# Edits to a helical minibinder against C-type lectin domain family 18 member A

The target is C-type lectin domain family 18 member A from Euteleosteomorpha, and the chain used here may represent a single domain of the protein.

Target sequence: MCVQCLHGRFKEEECSCLCDVGYGGAECAEKVQFPFHSCDVMIDGDCFMVSSDTDTYYGAKSQCQDRRGVLVPIHNQKVQDILAFYLSQLETSNEVTNTDFETRNFWIALTYKPLRDSFRWDTGEIPRFSSFAFGQPDNQGFGNCVELQASSAFNWNDQRCKTQNRYICLHAAKHIAQWEDGS

The starting design is a 67-residue minibinder that approaches the target with two helices.

Starting sequence: MKRKRRIIRLVEIEFNRYFKEEMRKAEKMAKEITNNPEIRRKMIKFKEKQLYARFNRQLEAVKEALK

This is the structural model for those sequences.
């Protein structure tokens, strides 16, 4: 018989567990902490790593690339809901640098492209899903980068790209294999 | 006064329709994500907060435009 899922949902076709946020292991029985090389959040085989440091938007993009991932794109409501919930469950404090504001916000891979007059993922794709607060984006011309904003329950907010934010890196199983194989 | 209040009411009506739809979607998704009812309730409660945060930004923008 396949595994038993304690804090997760059983997938019969894979004979495996999809773990609830914050749990891991074959039976989803162990609390996920930041052990070396483990993910903060695992969603459908993709690994999401939440930074403990801050950077500008382009710095954060470079940081994720240096770690063999990408700054996170959020293409659907499932990923948005899980990440926002995870972030809300963190005991957010001034653990990040001693900058006085916006240190609890997180960069995502969405920027305004002036020549296209649109927000686009780093891949160039137009978002088919949006989690901007209503009335956003409202910093046209100054807010070309997008953050998950803690004060709005991690809805999307356009922000100056030089702002210091934490960030989320995505290590997709497919992307990781491409990096390692060069494909 | 009457014009401002009417516009705000229309925005609230539209949001209530949106809110109901999104909460139904969120309940369905939470069941697909986890079998733990406590985690489902926490996810649903957080989603409610998130939707109100989206709406409150819009409501403030409308009020500012009407002053």
């Amino acid at each position: 018989m396949c595994v038993q899922c304690l804090h997760g949902r059983f997938k019969e076709e894979e004979c495996s567990c999809l773990c609830d946020v914050g749990y891991g292991g074959a039976e989803c029985a162990e609390k996920v902490q930041f052990p070396f090389h483990s993910c903060d959040v695992m969603i459908d085989g993709d690994c999401f790593m939440v930074s403990s440091d801050t950077d500008t938007y382009y710095g954060a993009k470079s940081q994720c690339q240096d770690r063999r991932g990408v700054l996170v794109p959020i293409h659907n409501q499932k990923v948005q809901d899980i990440l926002a919930f995870y972030l809300s469950q963190l005991e957010t404090s001034n653990e990040v640098t001693n900058t006085d504001f916006e240190t609890r916000n997180f960069w995502i891979a969405l920027t305004y492209k002036p020549l296209r007059d649109s927000f686009r993922w780093d891949t160039g794709e137009i978002p088919r899903f949006s989690s901007f607060a209503f009335g956003q984006p409202d910093n046209q011309g100054f807010g070309n980068c997008v953050e998950l904003q803690a004060s709005s329950a991690f809805n999307w907010n356009d922000q100056r790209c030089k702002t210091q934010n934490r960030y989320i890196c995505l290590h997709a199983a497919k992307h990781i294999a491409q990096w390692e194989d060069g494909s | 006064m009457k014009r401002k209040r009417r516009i705000i009411r229309l925005v609230e009506i539209e949001f209530n329709r949106y809110f109901k739809e999104e909460m139904r979607k969120a309940e369905k998704m939470a069941k697909e994500i986890t079998n733990n009812p406590e985690i489902r309730r926490k996810m649903i409660k957080f989603k409610e907060k998130q939707l109100y945060a989206r709406f409150n930004r819009q409501l403030e923008a409308v009020k500012e435009a009407l002053k």

The site combines a target helix, bearing Gln77, Lys78, Asp81, Ile82, Ala84, Phe85 and Ser88, with neighboring loop and strand segments around Ser131 to Gln136 and Ser152 to Asn155. Binder helix 1 meets the target helix from Gln77 to Ile82, while binder helix 2 runs from the target's Phe85 toward the loops. All structures and binding outcomes here are computed, and none comes from an assay. Each mutant is made from, and compared with, the best design so far, and edits always refer to binder positions.

## Helix 1 against the target helix

M29I replaces a methionine in helix 1 that rests on the target's Gln77, Lys78 and Asp81. This edit within the binding region is predicted to favor binding, and the mutant becomes the best design so far. Ile29 touches the same residues. Elsewhere, binder Glu22 gains a hydrogen bond to target Gln77, binder Lys47 packs against target Asp81, and binder Arg54 gains a hydrogen bond to target Ser131. A branched, less flexible side chain may seat the helix more firmly while staying hydrophobic.

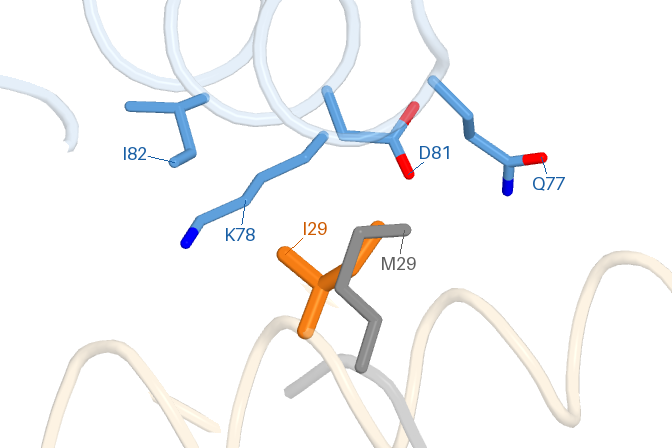
M29I beside target Gln77, Lys78, Asp81 and Ile82, with the old side chain in gray, the new one in orange and target residues in blue. Each close-up shows one of several predicted models, with close polar atoms joined by dashes; only those that persist from model to model count as bonds in the text.

## Helix 2 at the target loops and Phe85

R54Y replaces an arginine in helix 2 that hydrogen-bonds to the target's Ser131 and Asn155 and lies against Ala133, Phe134 and Asn155. For R54Y, predicted binding is much lower, and Arg54 is retained. The tyrosine keeps only the contact with Phe134. Binder Tyr18, Glu22 and Arg57 also lose their links to target Phe134, Gln77 and Gln136, respectively. A rigid ring probably cannot reach between the target segments as the long, flexible arginine does.

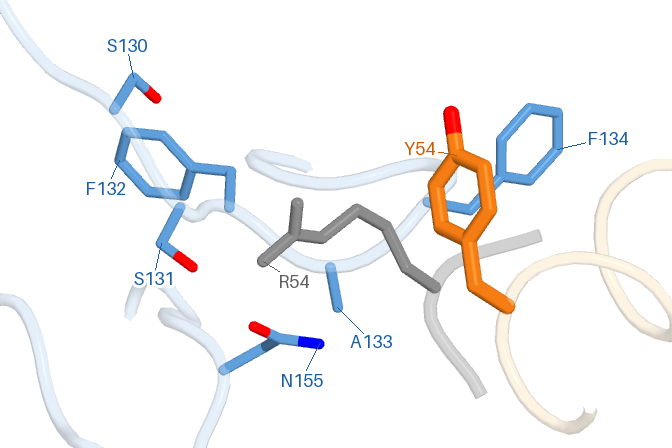
R54Y among target residues Ser130 to Phe134 and Asn155.

I39V+M43K changes two hydrophobic residues of helix 2, both in contact with the target's Phe85. The pair is predicted to destabilize the complex severely and is discarded. The mutant has no reliable modelled pose, so its contacts cannot be described. Valine offers less surface to the aromatic ring, and lysine brings a charge to a nonpolar contact. Either could be responsible, since neither edit is tested alone.

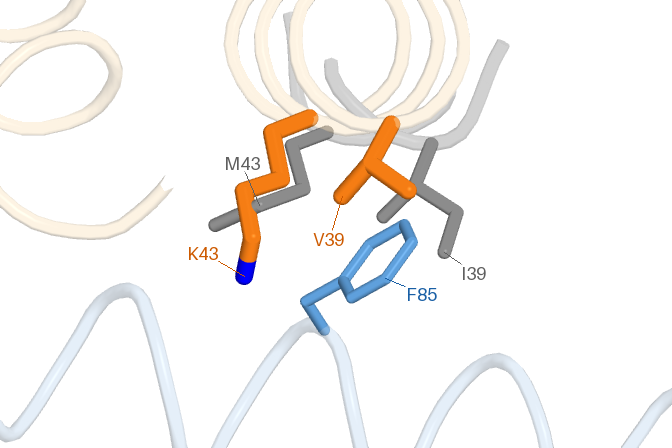
I39V+M43K near target Phe85.

## Along the length of helix 1

K25E reverses the charge of a binder residue that leans on the target's Gln77. The edit favors binding in the model and joins M29I in the best design so far. Glu25 still rests on Gln77, and binder Glu22 adds a backbone hydrogen bond to that residue. Binder Arg54 trades its hydrogen bonds to target Ser131 and Asn155 for one to the backbone of Ser130. A negative charge may be more suitable near the target's Lys78, although Glu25 forms no salt bridge to confirm this.

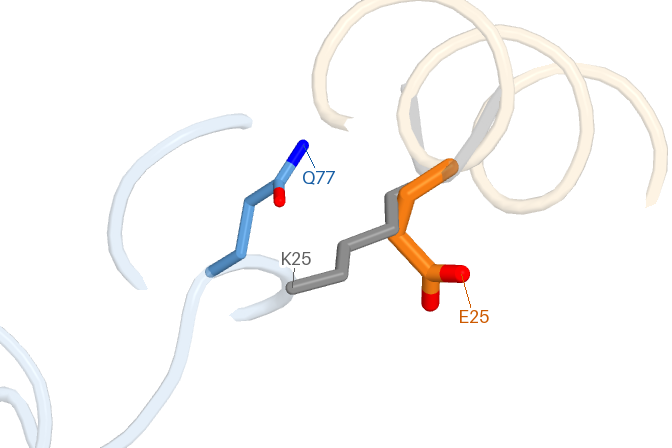
K25E beside target Gln77, with the old binder laid onto the new pose.

N16E+Y18Q alters binder Asn16, which has no lasting contact with the target, and Tyr18, which lies against the target's Phe134. For this pair, predicted binding is higher, and both edits are carried forward. Neither new residue holds a steady contact, and the pose shifts. Binder Glu22 now packs on target Gln77, losing one hydrogen bond to it but keeping the backbone one. Binder Arg54 moves from target Ser130 and Ser131 onto Phe132. The gain may come from this reseating, and it cannot be assigned to either edit individually.

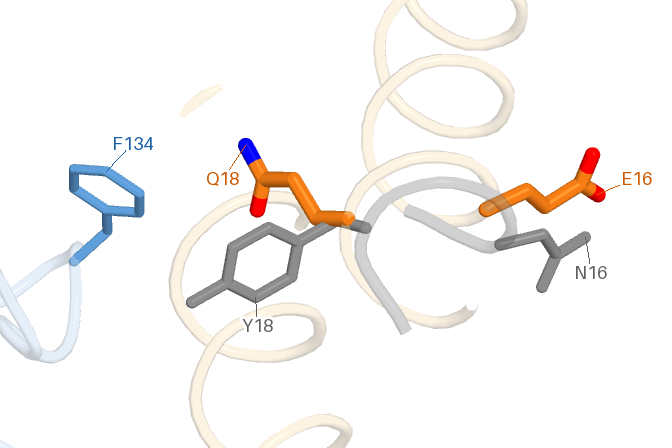
N16E+Y18Q, with target Phe134 drawn.

I33A shortens a helix 1 residue that sits against the target's Ile82. The edit is predicted to destabilize the complex, so Ile33 stays. Alanine still touches Ile82, but binder Glu22 and Glu25 both lose contact with target Gln77. This suggests that bulk at position 33 helps to hold the preceding turns of the helix in place.

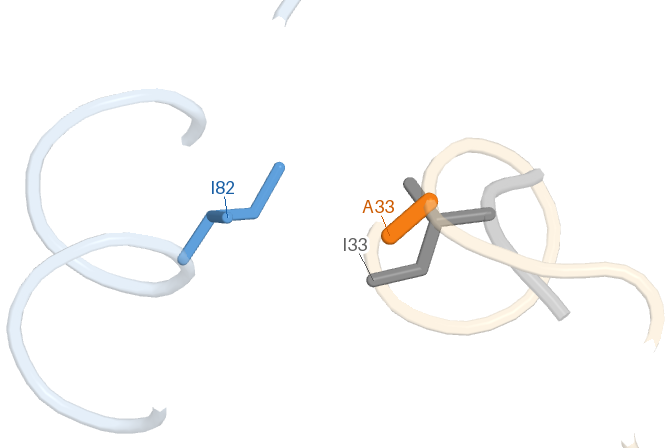
I33A beside target Ile82.

## Helix 2 beside the Phe134 loop

R57A truncates a binder arginine that only grazes the target's Ala133, Phe134, Gln136, Gln149, Ser151 and Ser152. Its predicted influence on binding is neutral, and it is not adopted. The alanine just brushes Ala133, and binder Arg54 regains a hydrogen bond to target Ser131. Being close to many target residues apparently counts for little when none of the contacts is firm.

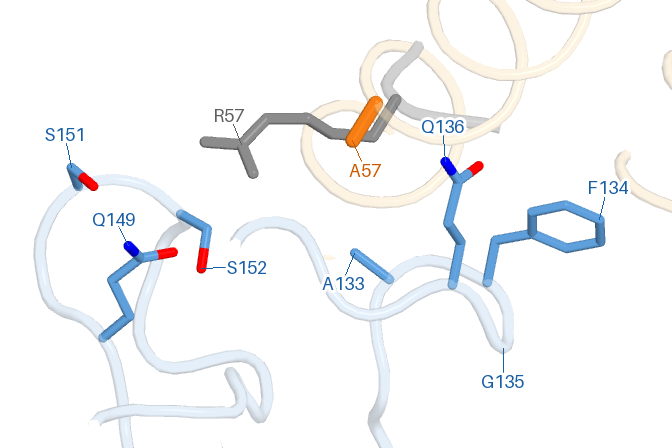
R57A near target Ala133 to Gln136, Gln149, Ser151 and Ser152.

R54Y is now made in the background carrying N16E+Y18Q+K25E+M29I, where Arg54 lies against the target's Phe132, Ala133 and Asn155. Predicted binding is again much lower, and the arginine stays. Tyr54 contacts Ala133 and Phe134, the pose shifts, and binder Glu22 and Glu25 come away from target Gln77. Here the arginine has no steady hydrogen bonds to lose, so shape and reach are the likelier explanation for both results. In each background, the disturbance extends to helix 1.

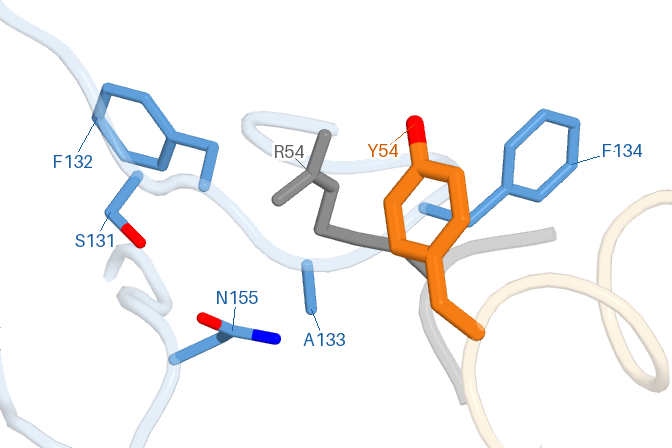
R54Y among target residues Ser131 to Phe134 and Asn155.

## The exposed surface of helix 1

R3E reverses a charge near the binder's N-terminus, where Arg3 has no persistent contact with the target. The edit leaves the predicted stability of the complex about the same and is not kept. Glu3 is also out of contact, and the only gain is that binder Arg57 settles against target Ala133. Charge this far from the site seems to matter little.

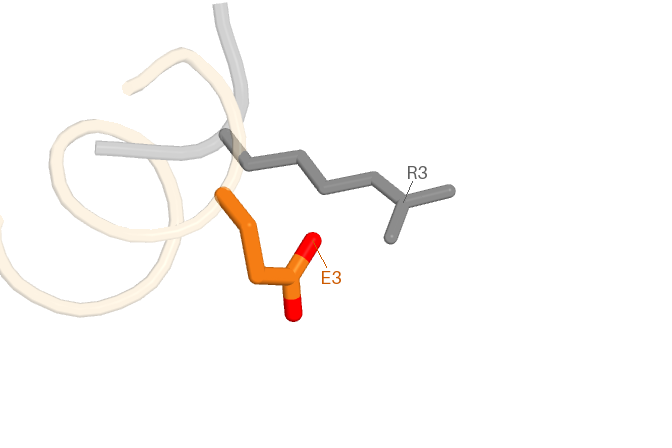
R3E, with no target residue close enough to be drawn.

R24A removes another binder arginine without a steady partner on the target, this one next to Glu25. The modelled effect on binding is neutral, and the best design so far is unchanged. Ala24 makes no lasting contact, and binder Arg57 again rests on target Ala133. Taken with R3E, this suggests that simply reducing the binder's positive charge is not enough to help.

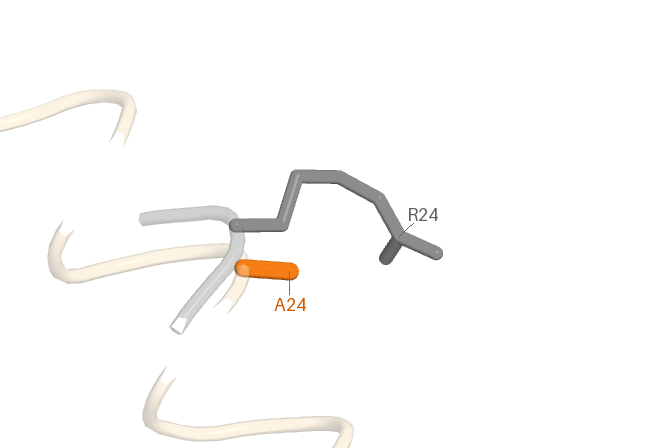
R24A, with no target residue near enough to appear.

## Contacts from Ile82 to Ala153

I33Y places an aromatic residue where binder Ile33 meets the target's Ile82. For I33Y, predicted binding is steady, and the isoleucine is retained. Tyr33 maintains the contact with Ile82, and binder Arg54 gains one with target Ser131. Compared with alanine, tyrosine preserves the links between helix 1 and target Gln77, so this position seems to need sufficient bulk more than a particular shape.

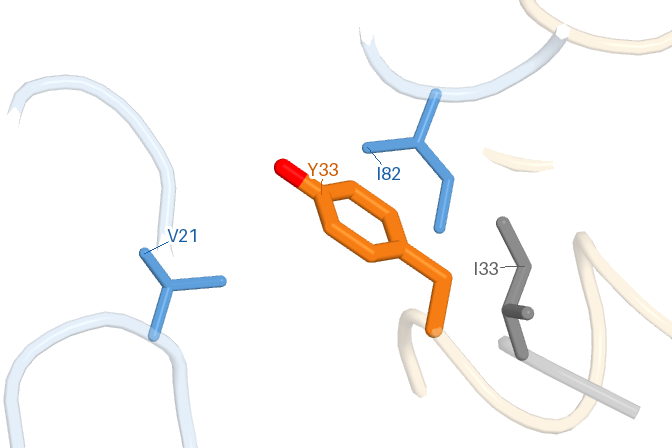
I33Y with target Val21 and Ile82.

F46V shrinks a helix 2 residue that spans the target's Ala84, Phe85, Ser88 and Ala153. The complex is predicted to be about as stable as before, and the edit is not carried forward. Val46 keeps these contacts except for Ala153. Binder Gln50 stops packing on target Ala153, and binder Arg54 leaves target Asn155 while gaining a hydrogen bond to Ser131. Binder Arg57 comes to rest on target Ala133 and Gln136. These gains may offset the losses, with valine still providing a nonpolar surface for Phe85.

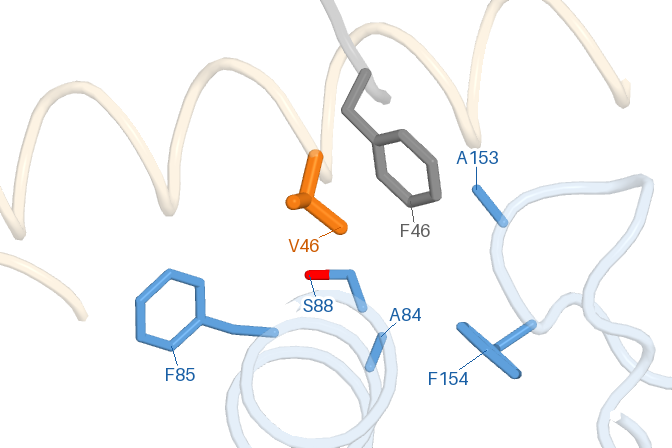
F46V with target Ala84, Phe85, Ser88, Ala153 and Phe154.

Q50R replaces a binder glutamine that packs on the target's Ala153 and Asn155 and makes hydrogen bonds involving backbone atoms with both. The edit is predicted to disfavor binding, and Gln50 stays. Arg50 keeps those bonds and adds a salt bridge to target Asp81, hydrogen bonds to Ser131 and Asn155, and packing on Gln80 and Ala84. Binder Arg54, however, loses its contact with target Asn155. The richer contacts do not explain the result. One possibility is that a larger, charged side chain is costly to bury between binder Lys47 and Arg54, which are both positive.

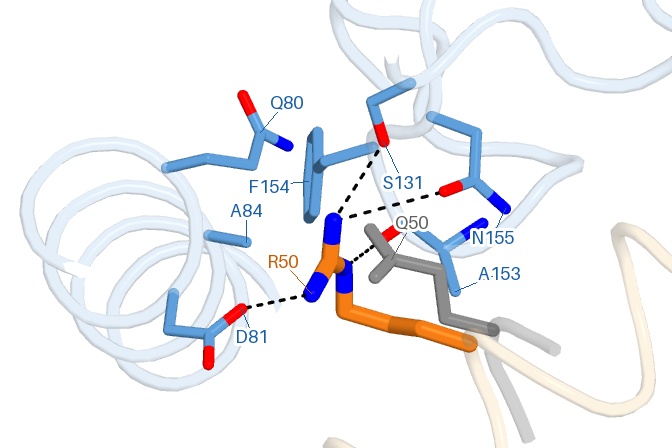
Q50R among target Gln80, Asp81, Ala84, Ser131 and Ala153 to Asn155.

## The edges of the interface

E25T+Q58I changes binder Glu25, which rests on the target's Gln77, and Gln58, which rests on its Phe134. For this pair, predicted binding is lower, and neither edit is kept. Both new residues retain their partners, while binder Arg54 loses contact with target Asn155. That contact is also lost in F46V without penalty, so it is an incomplete explanation. Removing the charge at position 25 or adding beta-branched residues to the helices could contribute, but the two edits are not separated.

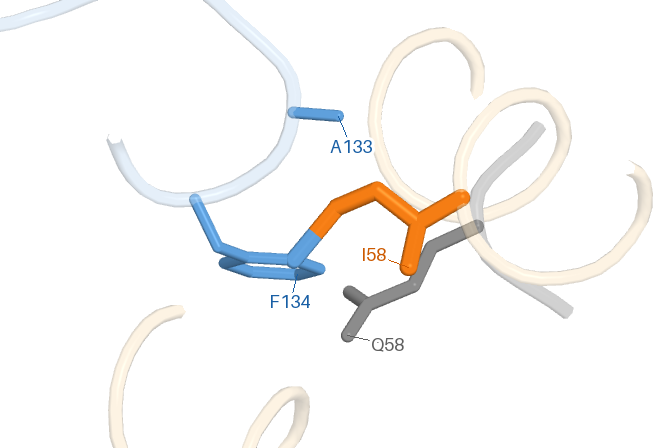
The Q58I edit of E25T+Q58I, beside target Ala133 and Phe134.

I39L exchanges a binder isoleucine, now only marginally in contact with the target's Phe85, for its isomer. The edit leaves the modelled stability of the complex essentially unchanged and is not adopted. Leu39 packs more fully on Phe85, and binder Arg57 lies against target Ala133. The position appears to tolerate a hydrophobic residue of equal size, without benefiting from the closer contact.

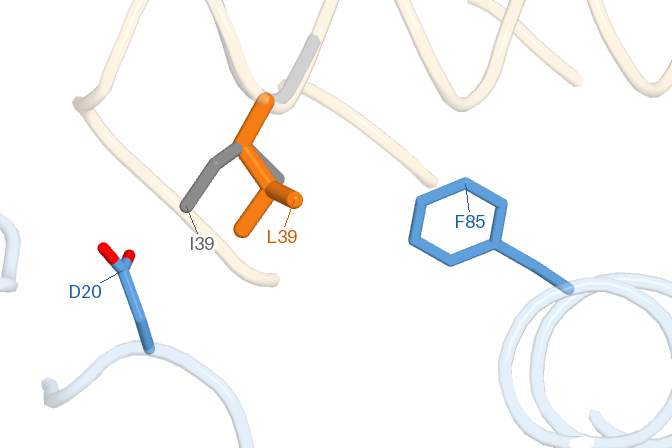
I39L with target Asp20 and Phe85, the old binder laid onto the new pose.

## The overall best design

The best design carries N16E+Y18Q+K25E+M29I. Its predicted binding is far better than that of the starting design, and its interface is modelled with confidence.

Final sequence: MKRKRRIIRLVEIEFERQFKEEMREAEKIAKEITNNPEIRRKMIKFKEKQLYARFNRQLEAVKEALK

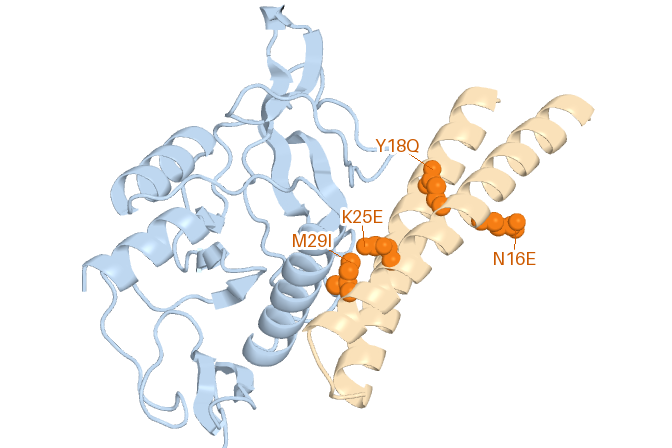
The whole final complex, with the target in pale blue, the binder in pale orange and side chains that differ from the start as orange spheres.

## What this target wants from a binder

Along the target helix, the predictions favor isoleucine over methionine at binder position 29, where it covers target Gln77, Lys78, Asp81 and Ile82. They also favor a bulky residue at position 33, with isoleucine or tyrosine serving about equally against Ile82. Polar residues surround this core: binder Glu22 and Glu25 meet target Gln77, and binder Glu32 and Lys47 form salt bridges with target Lys78 and Asp81, respectively. Glutamate is preferred to lysine at position 25, and Glu16 with Gln18 is favored as a pair, although neither holds a steady contact.

On helix 2, the predictions favor keeping nonpolar side chains at binder positions 39, 43 and 46 around target Phe85, with leucine tolerated at 39 and valine at 46. At the loops, they favor a neutral glutamine at position 50 for target Ala153 and Asn155, and a long, flexible arginine at position 54 for Phe132, Ala133 and Asn155.

The predictions weigh most heavily against R54Y and I39V+M43K, and also against I33A, Q50R and E25T+Q58I. The edits at binder positions 3, 24 and 57 make little computed difference. Across the site, extra contacts alone do not improve predicted binding, and the favored designs keep both helices seated, from the target's Gln77 across to its loops.